# Mutating a minibinder against a head-tail adaptor protein

The starting design is a helical minibinder of 63 residues that lies against a mostly loop-and-strand surface of its target, a head-tail adaptor protein.

Target sequence: MSRVGRLLNTSVPVWRAVTVDDGGGGQETTWVQIGTPRARRSQPTARERQAADQAESRLDETWYFHPGTDVRRGDELRPPGRVVEVFATFDPSEPGTYLRADCTVRQPTVES

Starting binder: MLSFEENKERYVEEILQQHGGFTREQVEDGVEEVYEKYGTPDMTPEQVFFRMMAIEYAREKEQ

Folding the sequences together gives this model.
């Protein structure tokens, strides 16, 4: 029996912005749900937050997924009560292990 | 030479500092299983973390 329990302990909706023609010669952005993959939210270390600040990025959360999960820079993760924007992804050098998304938490539309 | 128990504690502490969303027990269990499966204490803490995540993934594929 394996001791390792369930490390990806939640699921999170992943939304992606796509651009479509609006029929009048302009373009409109619409959000499409890509899926609800298994995931785990993690907090970045103080060093990682400081490094992101120096690169003018606010690293609020890191999210882990199984390898090959379709999450990309620019996607939104929409856990209950908040919207989290993916600004970078990382595949570790050892394949078949995990995918990490570095994220900024955005203010919800409703103030509070 | 450090014993397995001393190396395990080092791995656990480093992983917890780098990946703040995991509990100590989860990391301890993961480190122990990686050691049992791969049988060597010469891995880096990050390699150990990669492999504990891979164990869960492999289990999910097997169902």
């Amino acid at each position: 029996m394996s001791r390792v329990g369930r490390l990806l302990n939640t699921s999170v909706p992943v939304w992606r912005a796509v651009t479509v023609d609006d029929g009048g010669g302009g373009q409109e952005t619409t959000w499409v749900q890509i899926g609800t993959p298994r995931a785990r939210r993690s907090q970045p270390t103080a060093r990682e937050r400081q490094a992101a600040d120096q690169a003018e990025s606010r690293l609020d959360e890191t999210w882990y997924f199984h390898p090959g999960t379709d999450v990309r820079r620019g996607d939104e993760l929409r856990p209950p009560g908040r919207v989290v924007e993916v600004f970078a992804t990382f595949d570790p050098s050892e394949p078949g292990t995990y995918l990490r998304a570095d994220c900024t938490v955005r203010q919800p539309t409703v103030e509070s | 030479m450090l014993s397995f128990e001393e190396n395990k504690e080092r791995y656990v502490e480093e992983i917890l500092q780098q990946h703040g969303g995991f509990t100590r027990e989860q990391v301890e269990d993961g480190v122990e299983e990686v050691y049992e499966k791969y049988g060597t204490p010469d891995m880096t803490p990050e390699q150990v973390f990669f492999r504990m995540m891979a164990i869960e993934y492999a289990r999910e594929k097997e169902q």

The binder's loop from His19 to Phe22 meets target Arg40, Ser42 and Tyr64, and helix 2 lies by the target's N-terminal segment. Helix 3 spans the surface from target Glu94 and Tyr98 to target Arg38 and His66. All structures and outcomes here are computed predictions, not laboratory measurements.

Each design mutates the baseline, the best binder so far, and is compared with it. Residues belong to the binder unless marked as the target's.

## p.Gly30Val/p.Phe50Lys

Q: Gly30 in helix 2 grazes target Val4, and Phe50 in helix 3 rests against target Pro92, Glu94, Thr97 and Tyr98. What do valine and lysine do here?

A: The pair is predicted to be harmful, and the baseline stays. No reliable bound structure emerges, so contacts cannot show which mutation is responsible.

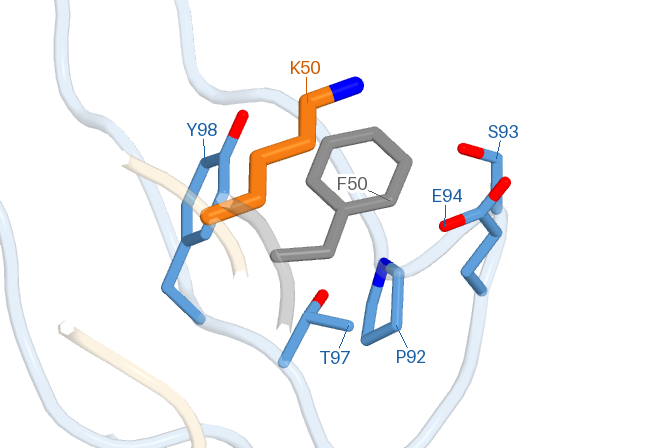
p.Phe50Lys near target Pro92, Glu94 and Tyr98, with the old side chain gray, the new one orange and target residues blue. Each close-up shows one of several predicted models, with close polar atoms joined by dashes; some don't hold up in repeat predictions, and the text doesn't count them.

## p.Glu56Trp/p.Glu60Asp

Q: Both helix 3 glutamates form salt bridges with target Arg38 and touch target His66, and Glu56 also hydrogen-bonds to the backbone of target Leu7 and Leu8. How do tryptophan and aspartate fare?

A: They are predicted to be harmful and are dropped. The binder cannot be placed with confidence. A bulky ring or a shorter acid might disrupt these polar contacts.

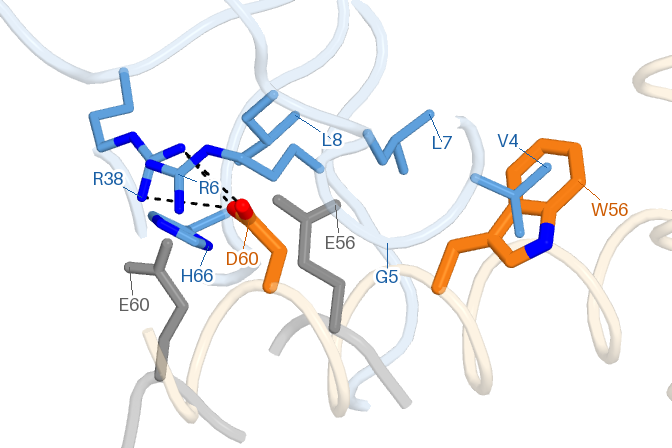
p.Glu56Trp/p.Glu60Asp near target Leu7, Arg38 and His66.

## p.Phe50Ala

Q: Phe50 covers target Pro92, Glu94, Thr97 and Tyr98. What happens when its side chain shrinks to a methyl group?

A: This is predicted to be helpful, and the design becomes the baseline. Ala50 still meets target Thr97 and Tyr98, while Glu60 loses its packing against target His66. The ring may have crowded the target loop, so more contact need not mean a better fit.

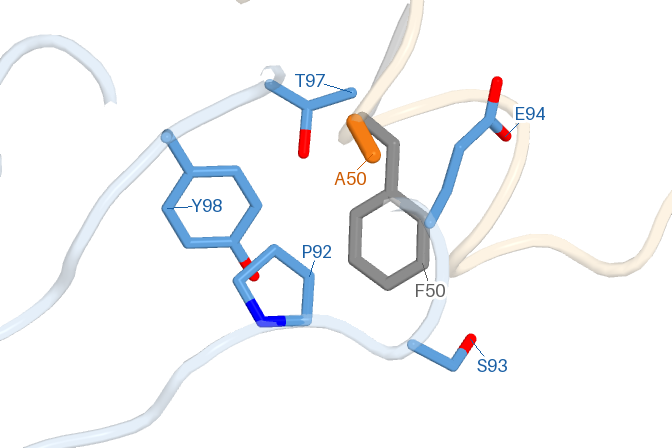
p.Phe50Ala beside target Pro92, Glu94, Thr97 and Tyr98.

## p.Gly20Pro/p.Glu28Ser

Q: Gly20 in the loop makes a backbone hydrogen bond to target Ser42, while Glu28 in helix 2 has no lasting target contact. What follows from proline and serine?

A: Together they are predicted to be very helpful, and both join the baseline. Pro20 nestles against target Gln43 and Thr45. Hydrogen bonds appear from Gly21 to target Ser42 and from Gln26 to the backbone of target Arg6, while one from Gln17 to target Thr45 disappears. Proline plausibly stiffens the loop in a useful shape. Ser28 stays off the interface, but its contribution is not separated.

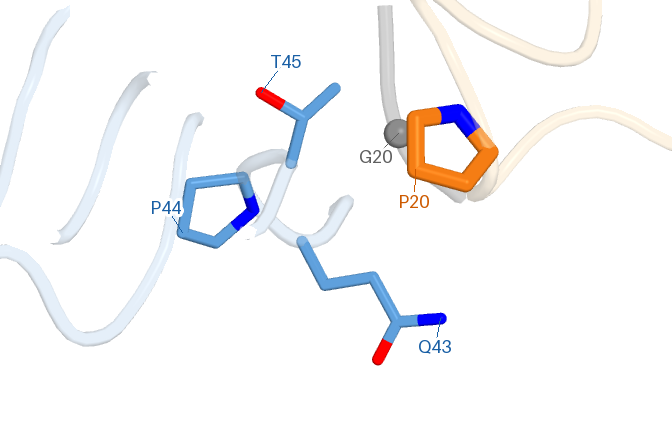
p.Gly20Pro beside target Gln43, Pro44 and Thr45.

## p.Gln47Ile/p.Ala50Leu

Q: In helix 3, Gln47 brushes target Glu94, and Ala50 sits against target Thr97 and Tyr98. What is the effect of two branched hydrophobic side chains?

A: The design is predicted to be very harmful and is set aside. Ile47 remains marginal, and Leu50 additionally reaches target Pro92. Renewed crowding at position 50 is a reasonable inference, though Ile47 may contribute.

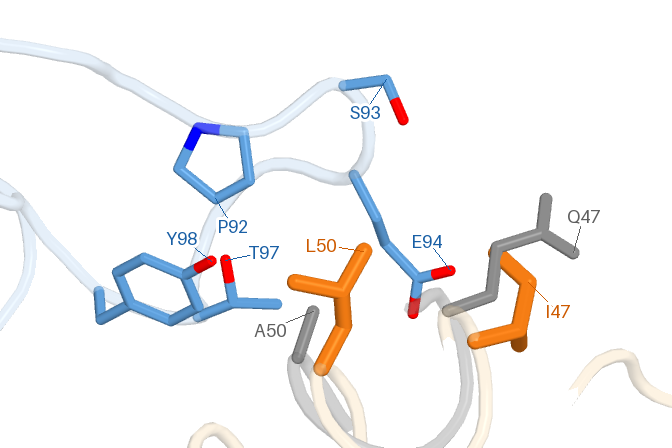
p.Gln47Ile/p.Ala50Leu near target Pro92, Glu94, Thr97 and Tyr98.

## p.Phe22Glu/p.Phe49Trp

Q: Phe22 in the loop touches target Leu7, Arg40 and Tyr64, and Phe49 in helix 3 touches target Tyr64 and Tyr98. What if one becomes acidic and the other larger?

A: The prediction is that this is very harmful, so both phenylalanines stay. The model finds no dependable placement. Either mutation could spoil the aromatic packing around target Tyr64.

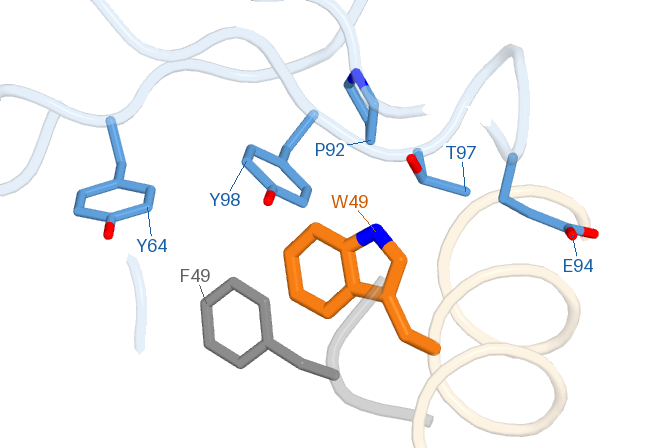
p.Phe49Trp, laid onto the earlier design's pose, near target Tyr64 and Tyr98.

## p.Pro20Gly/p.Ala50Met

Q: Pro20 contacts target Gln43 and Thr45, and Ala50 contacts target Thr97 and Tyr98. How does restoring glycine while adding methionine compare?

A: It is predicted to be very harmful, and neither mutation is kept. Gly20 regains its bond to target Ser42 but gives up proline's packing. Met50 spreads over target Pro92, Ser93, Glu94 and Thr97, and Met53 leaves target Tyr64. A looser loop and excess bulk could both be involved.

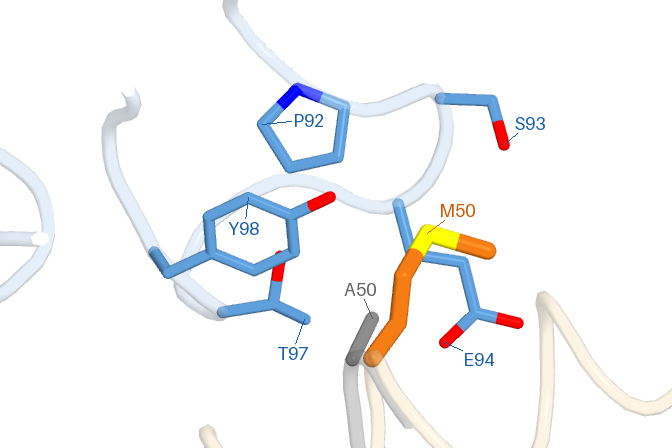
p.Ala50Met beside target Pro92, Ser93, Glu94 and Thr97.

## p.Gln17Glu

Q: Gln17 in helix 1 only skims target Thr45. What does a negative charge do there?

A: The mutation is predicted to be harmless, with no clear gain, so Gln17 stays. Glu17 makes the same faint contact, probably too peripheral for its charge to matter.

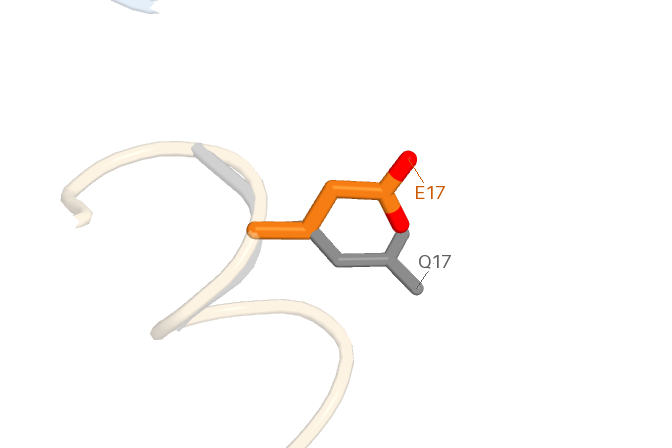
p.Gln17Glu, with no target residue close enough to be drawn.

## p.Ala50Lys/p.Glu60Arg

Q: Ala50 adjoins target Thr97 and Tyr98. In this baseline, Glu60 pairs with target Arg38, touches target Val4, and hydrogen-bonds to target His66 and the backbone of target Gly5. What if both positions turn positive?

A: This combination is predicted to be very harmful and is discarded. Lys50 touches target Pro92 and Thr97, while Arg60 still meets target His66 but lies close to the positive target Arg38. Repulsion there, perhaps with bulk at position 50, seems to outweigh contacts gained by Glu32, Glu33 and Glu56.

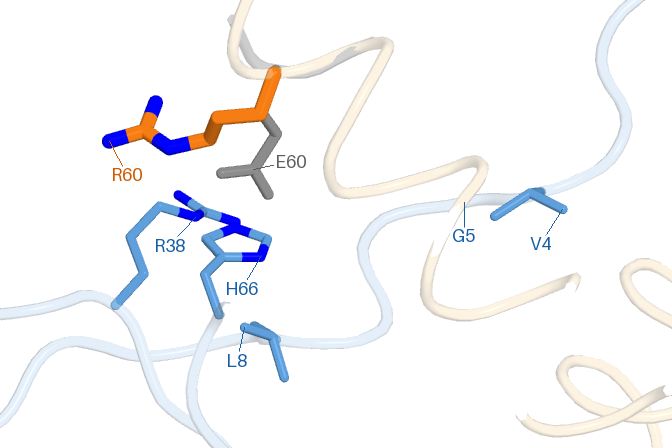
p.Glu60Arg near target Val4, Arg38 and His66.

## p.Ala54Lys/p.Glu56Asp

Q: In helix 3, Ala54 touches target Thr97, and Glu56 now only leans on target Leu7. What comes of a long basic side chain and a shorter acid?

A: The pair is predicted to be helpful and enters the baseline. Lys54 forms a salt bridge with target Glu94 and lies along target Gly96 and Thr97. Asp56 adds a hydrogen bond to the backbone of target Leu7. Meanwhile, Gln26 loses its bond to target Arg6, and Met52 leaves target Leu7. Either new polar contact could explain the gain.

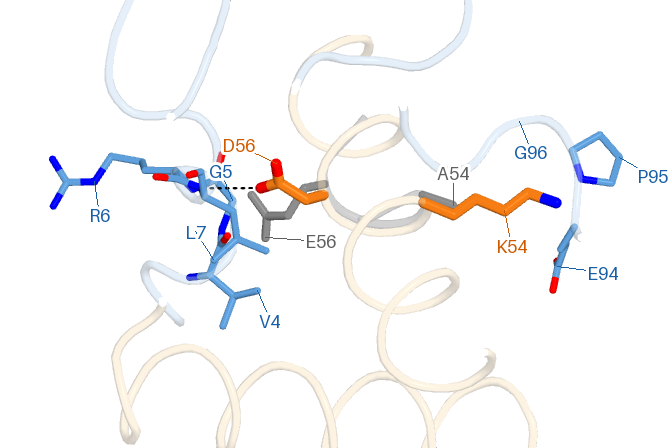
p.Ala54Lys/p.Glu56Asp near target Leu7, Glu94 and Gly96.

## p.His19Tyr/p.Arg59Lys

Q: His19 in the loop touches and hydrogen-bonds to target Tyr64, and Arg59 in helix 3 grazes target Val4 and Gly5. How do tyrosine and lysine compare?

A: They are predicted to be very harmful, leaving the baseline unchanged. No trustworthy complex is obtained. Tyrosine may not fit where histidine does, but the effect cannot be assigned to either mutation.

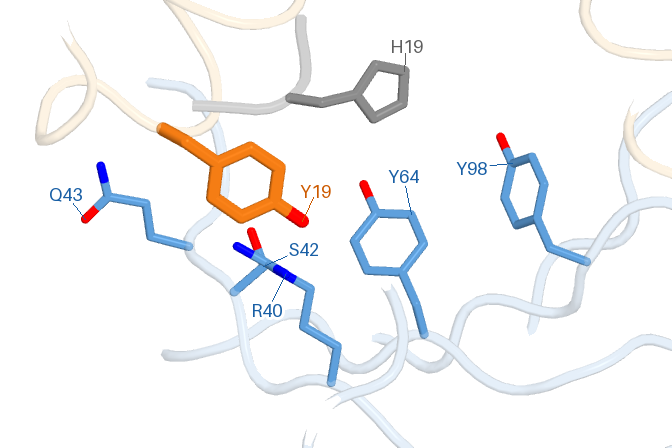
p.His19Tyr, laid onto the earlier design's pose, near target Ser42, Tyr64 and Tyr98.

## p.Gln26Glu/p.Arg59Lys

Q: Gln26 in helix 2 touches target Leu7 and hydrogen-bonds to target Arg40, while Arg59 skims target Val4 and Gly5. What do glutamate and lysine bring?

A: The result is predicted to be harmful, and neither is retained. Glu26 forms a salt bridge with target Arg40. Lys59 bonds to the backbone of target Val4 but approaches the positive target Arg3, and Lys54 leaves target Gly96. These costs may exceed the benefit of the new bonds.

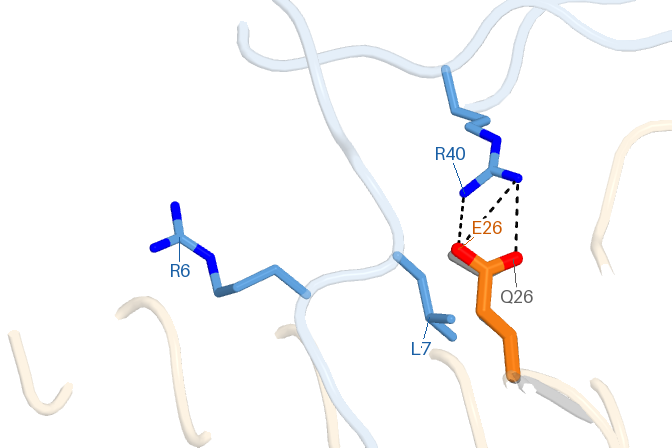
p.Gln26Glu beside target Arg6, Leu7 and Arg40.

## p.Asp29Asn/p.Asp56Lys

Q: Asp29 in helix 2 brushes target Ser2, and Asp56 bonds to the backbone of target Leu7. What happens when one charge is neutralized and the other reversed?

A: The change is predicted to be harmful, so both aspartates remain. Asn29 touches target Val4, while Lys56 stays against target Leu7 without the hydrogen bond. Pro20, Ala50 and Glu60 also lose some packing. Lysine cannot accept a backbone hydrogen bond as aspartate can, which may be part of the reason.

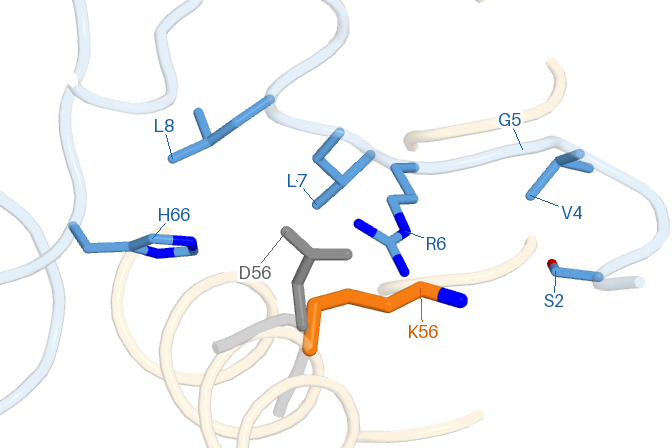
p.Asp56Lys near target Arg6, Leu7 and Leu8.

## p.Pro20Glu

Q: Pro20 rests against target Gln43 and Thr45. How does glutamate fare in its place?

A: It is predicted to be very harmful, and proline stays. Glu20 hardly reaches target Ser42 and Gln43. This single mutation shows that position 20 matters in the model, probably through proline's packing and restricted backbone.

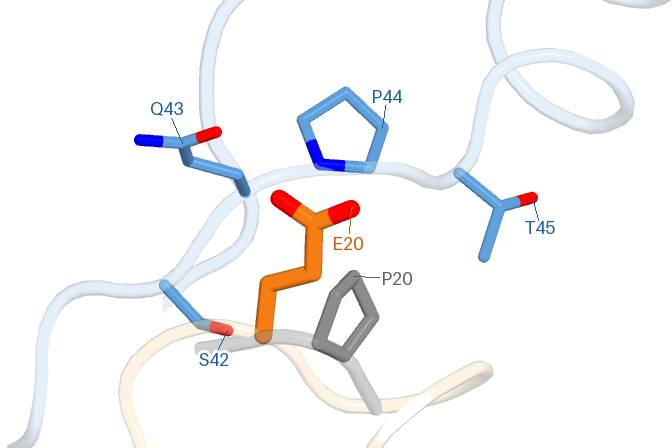
p.Pro20Glu beside target Ser42, Gln43 and Thr45.

## p.Arg59Lys

Q: Arg59 makes only glancing contact with target Val4 and Gly5. What does lysine do on its own?

A: Although it preserves the charge, the swap is predicted to be very harmful and is rejected. Lys59 has no persistent target contact. Lys54 loses target Glu94 and Gly96, while Glu46, Met52 and Glu60 gain contacts. Local contacts do not explain so large an effect, though the helix may shift. This mutation may also have contributed to the earlier losses in designs that carried it.

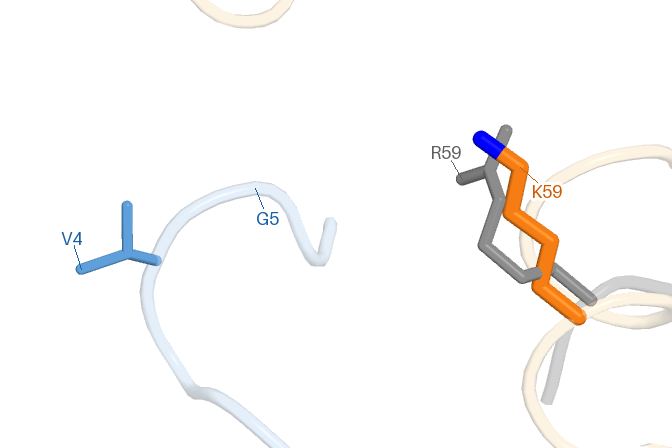
p.Arg59Lys near target Val4 and Gly5.

## p.Gln26Glu/p.Arg51Tyr

Q: Gln26 hydrogen-bonds to target Arg40, and Arg51 in helix 3 forms a salt bridge with target Glu94. What is the net effect of glutamate and tyrosine?

A: The pair is predicted to be harmless but no better, and the baseline stands. Glu26 gains a salt bridge with target Arg40. Tyr51 still touches target Glu94, but the salt bridges from positions 51 and 54 are gone. Gains and losses may roughly cancel.

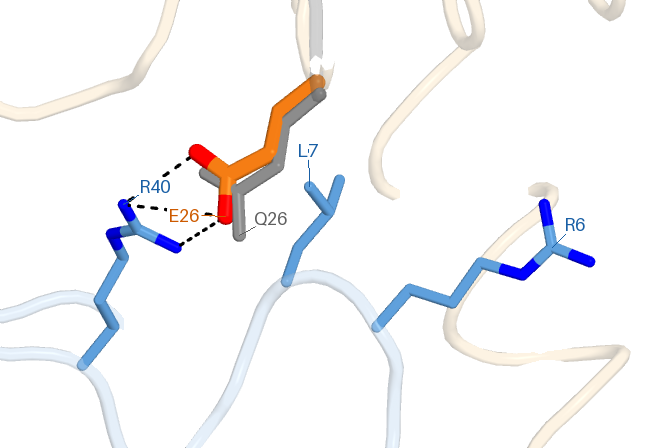
p.Gln26Glu near target Arg6, Leu7 and Arg40.

## The resulting binder

The best design carries p.Gly20Pro/p.Glu28Ser/p.Phe50Ala/p.Ala54Lys/p.Glu56Asp. It is predicted to be far better than the start, and its interface is modelled with confidence.

Final binder: MLSFEENKERYVEEILQQHPGFTREQVSDGVEEVYEKYGTPDMTPEQVFARMMKIDYAREKEQ

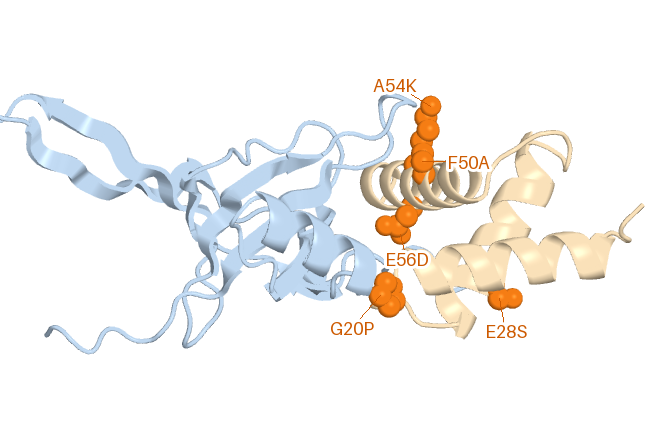
The final complex, with the target pale blue, the binder pale orange and side chains that differ from the start as orange spheres.

## What this target wants from a binder

In the loop, the predictions favor proline at position 20, against target Gln43 and Thr45, with the Gly21 backbone bonding to target Arg40 and Ser42. His19, Phe22, Phe49 and Met53 surround target Tyr64 with aromatic and hydrophobic surface, and Tyr57 covers target His66 and Pro67, although none of these five is tested alone.

Along helix 3, they favor a small side chain at position 50 and complementary charges: Arg51 and Lys54 facing target Glu94, and Glu60 facing target Arg38. Asp56, favored together with Lys54, supplies a hydrogen-bond acceptor for the backbone of target Leu7. Arginine is preferred at position 59 despite its sparse contacts.

The clearest things to avoid are glutamate at position 20, phenylalanine at 50 and lysine at 59. Paired mutations also argue, less directly, against other large side chains at 50, positive charges at 56 or 60, and changes to the rings around target Tyr64.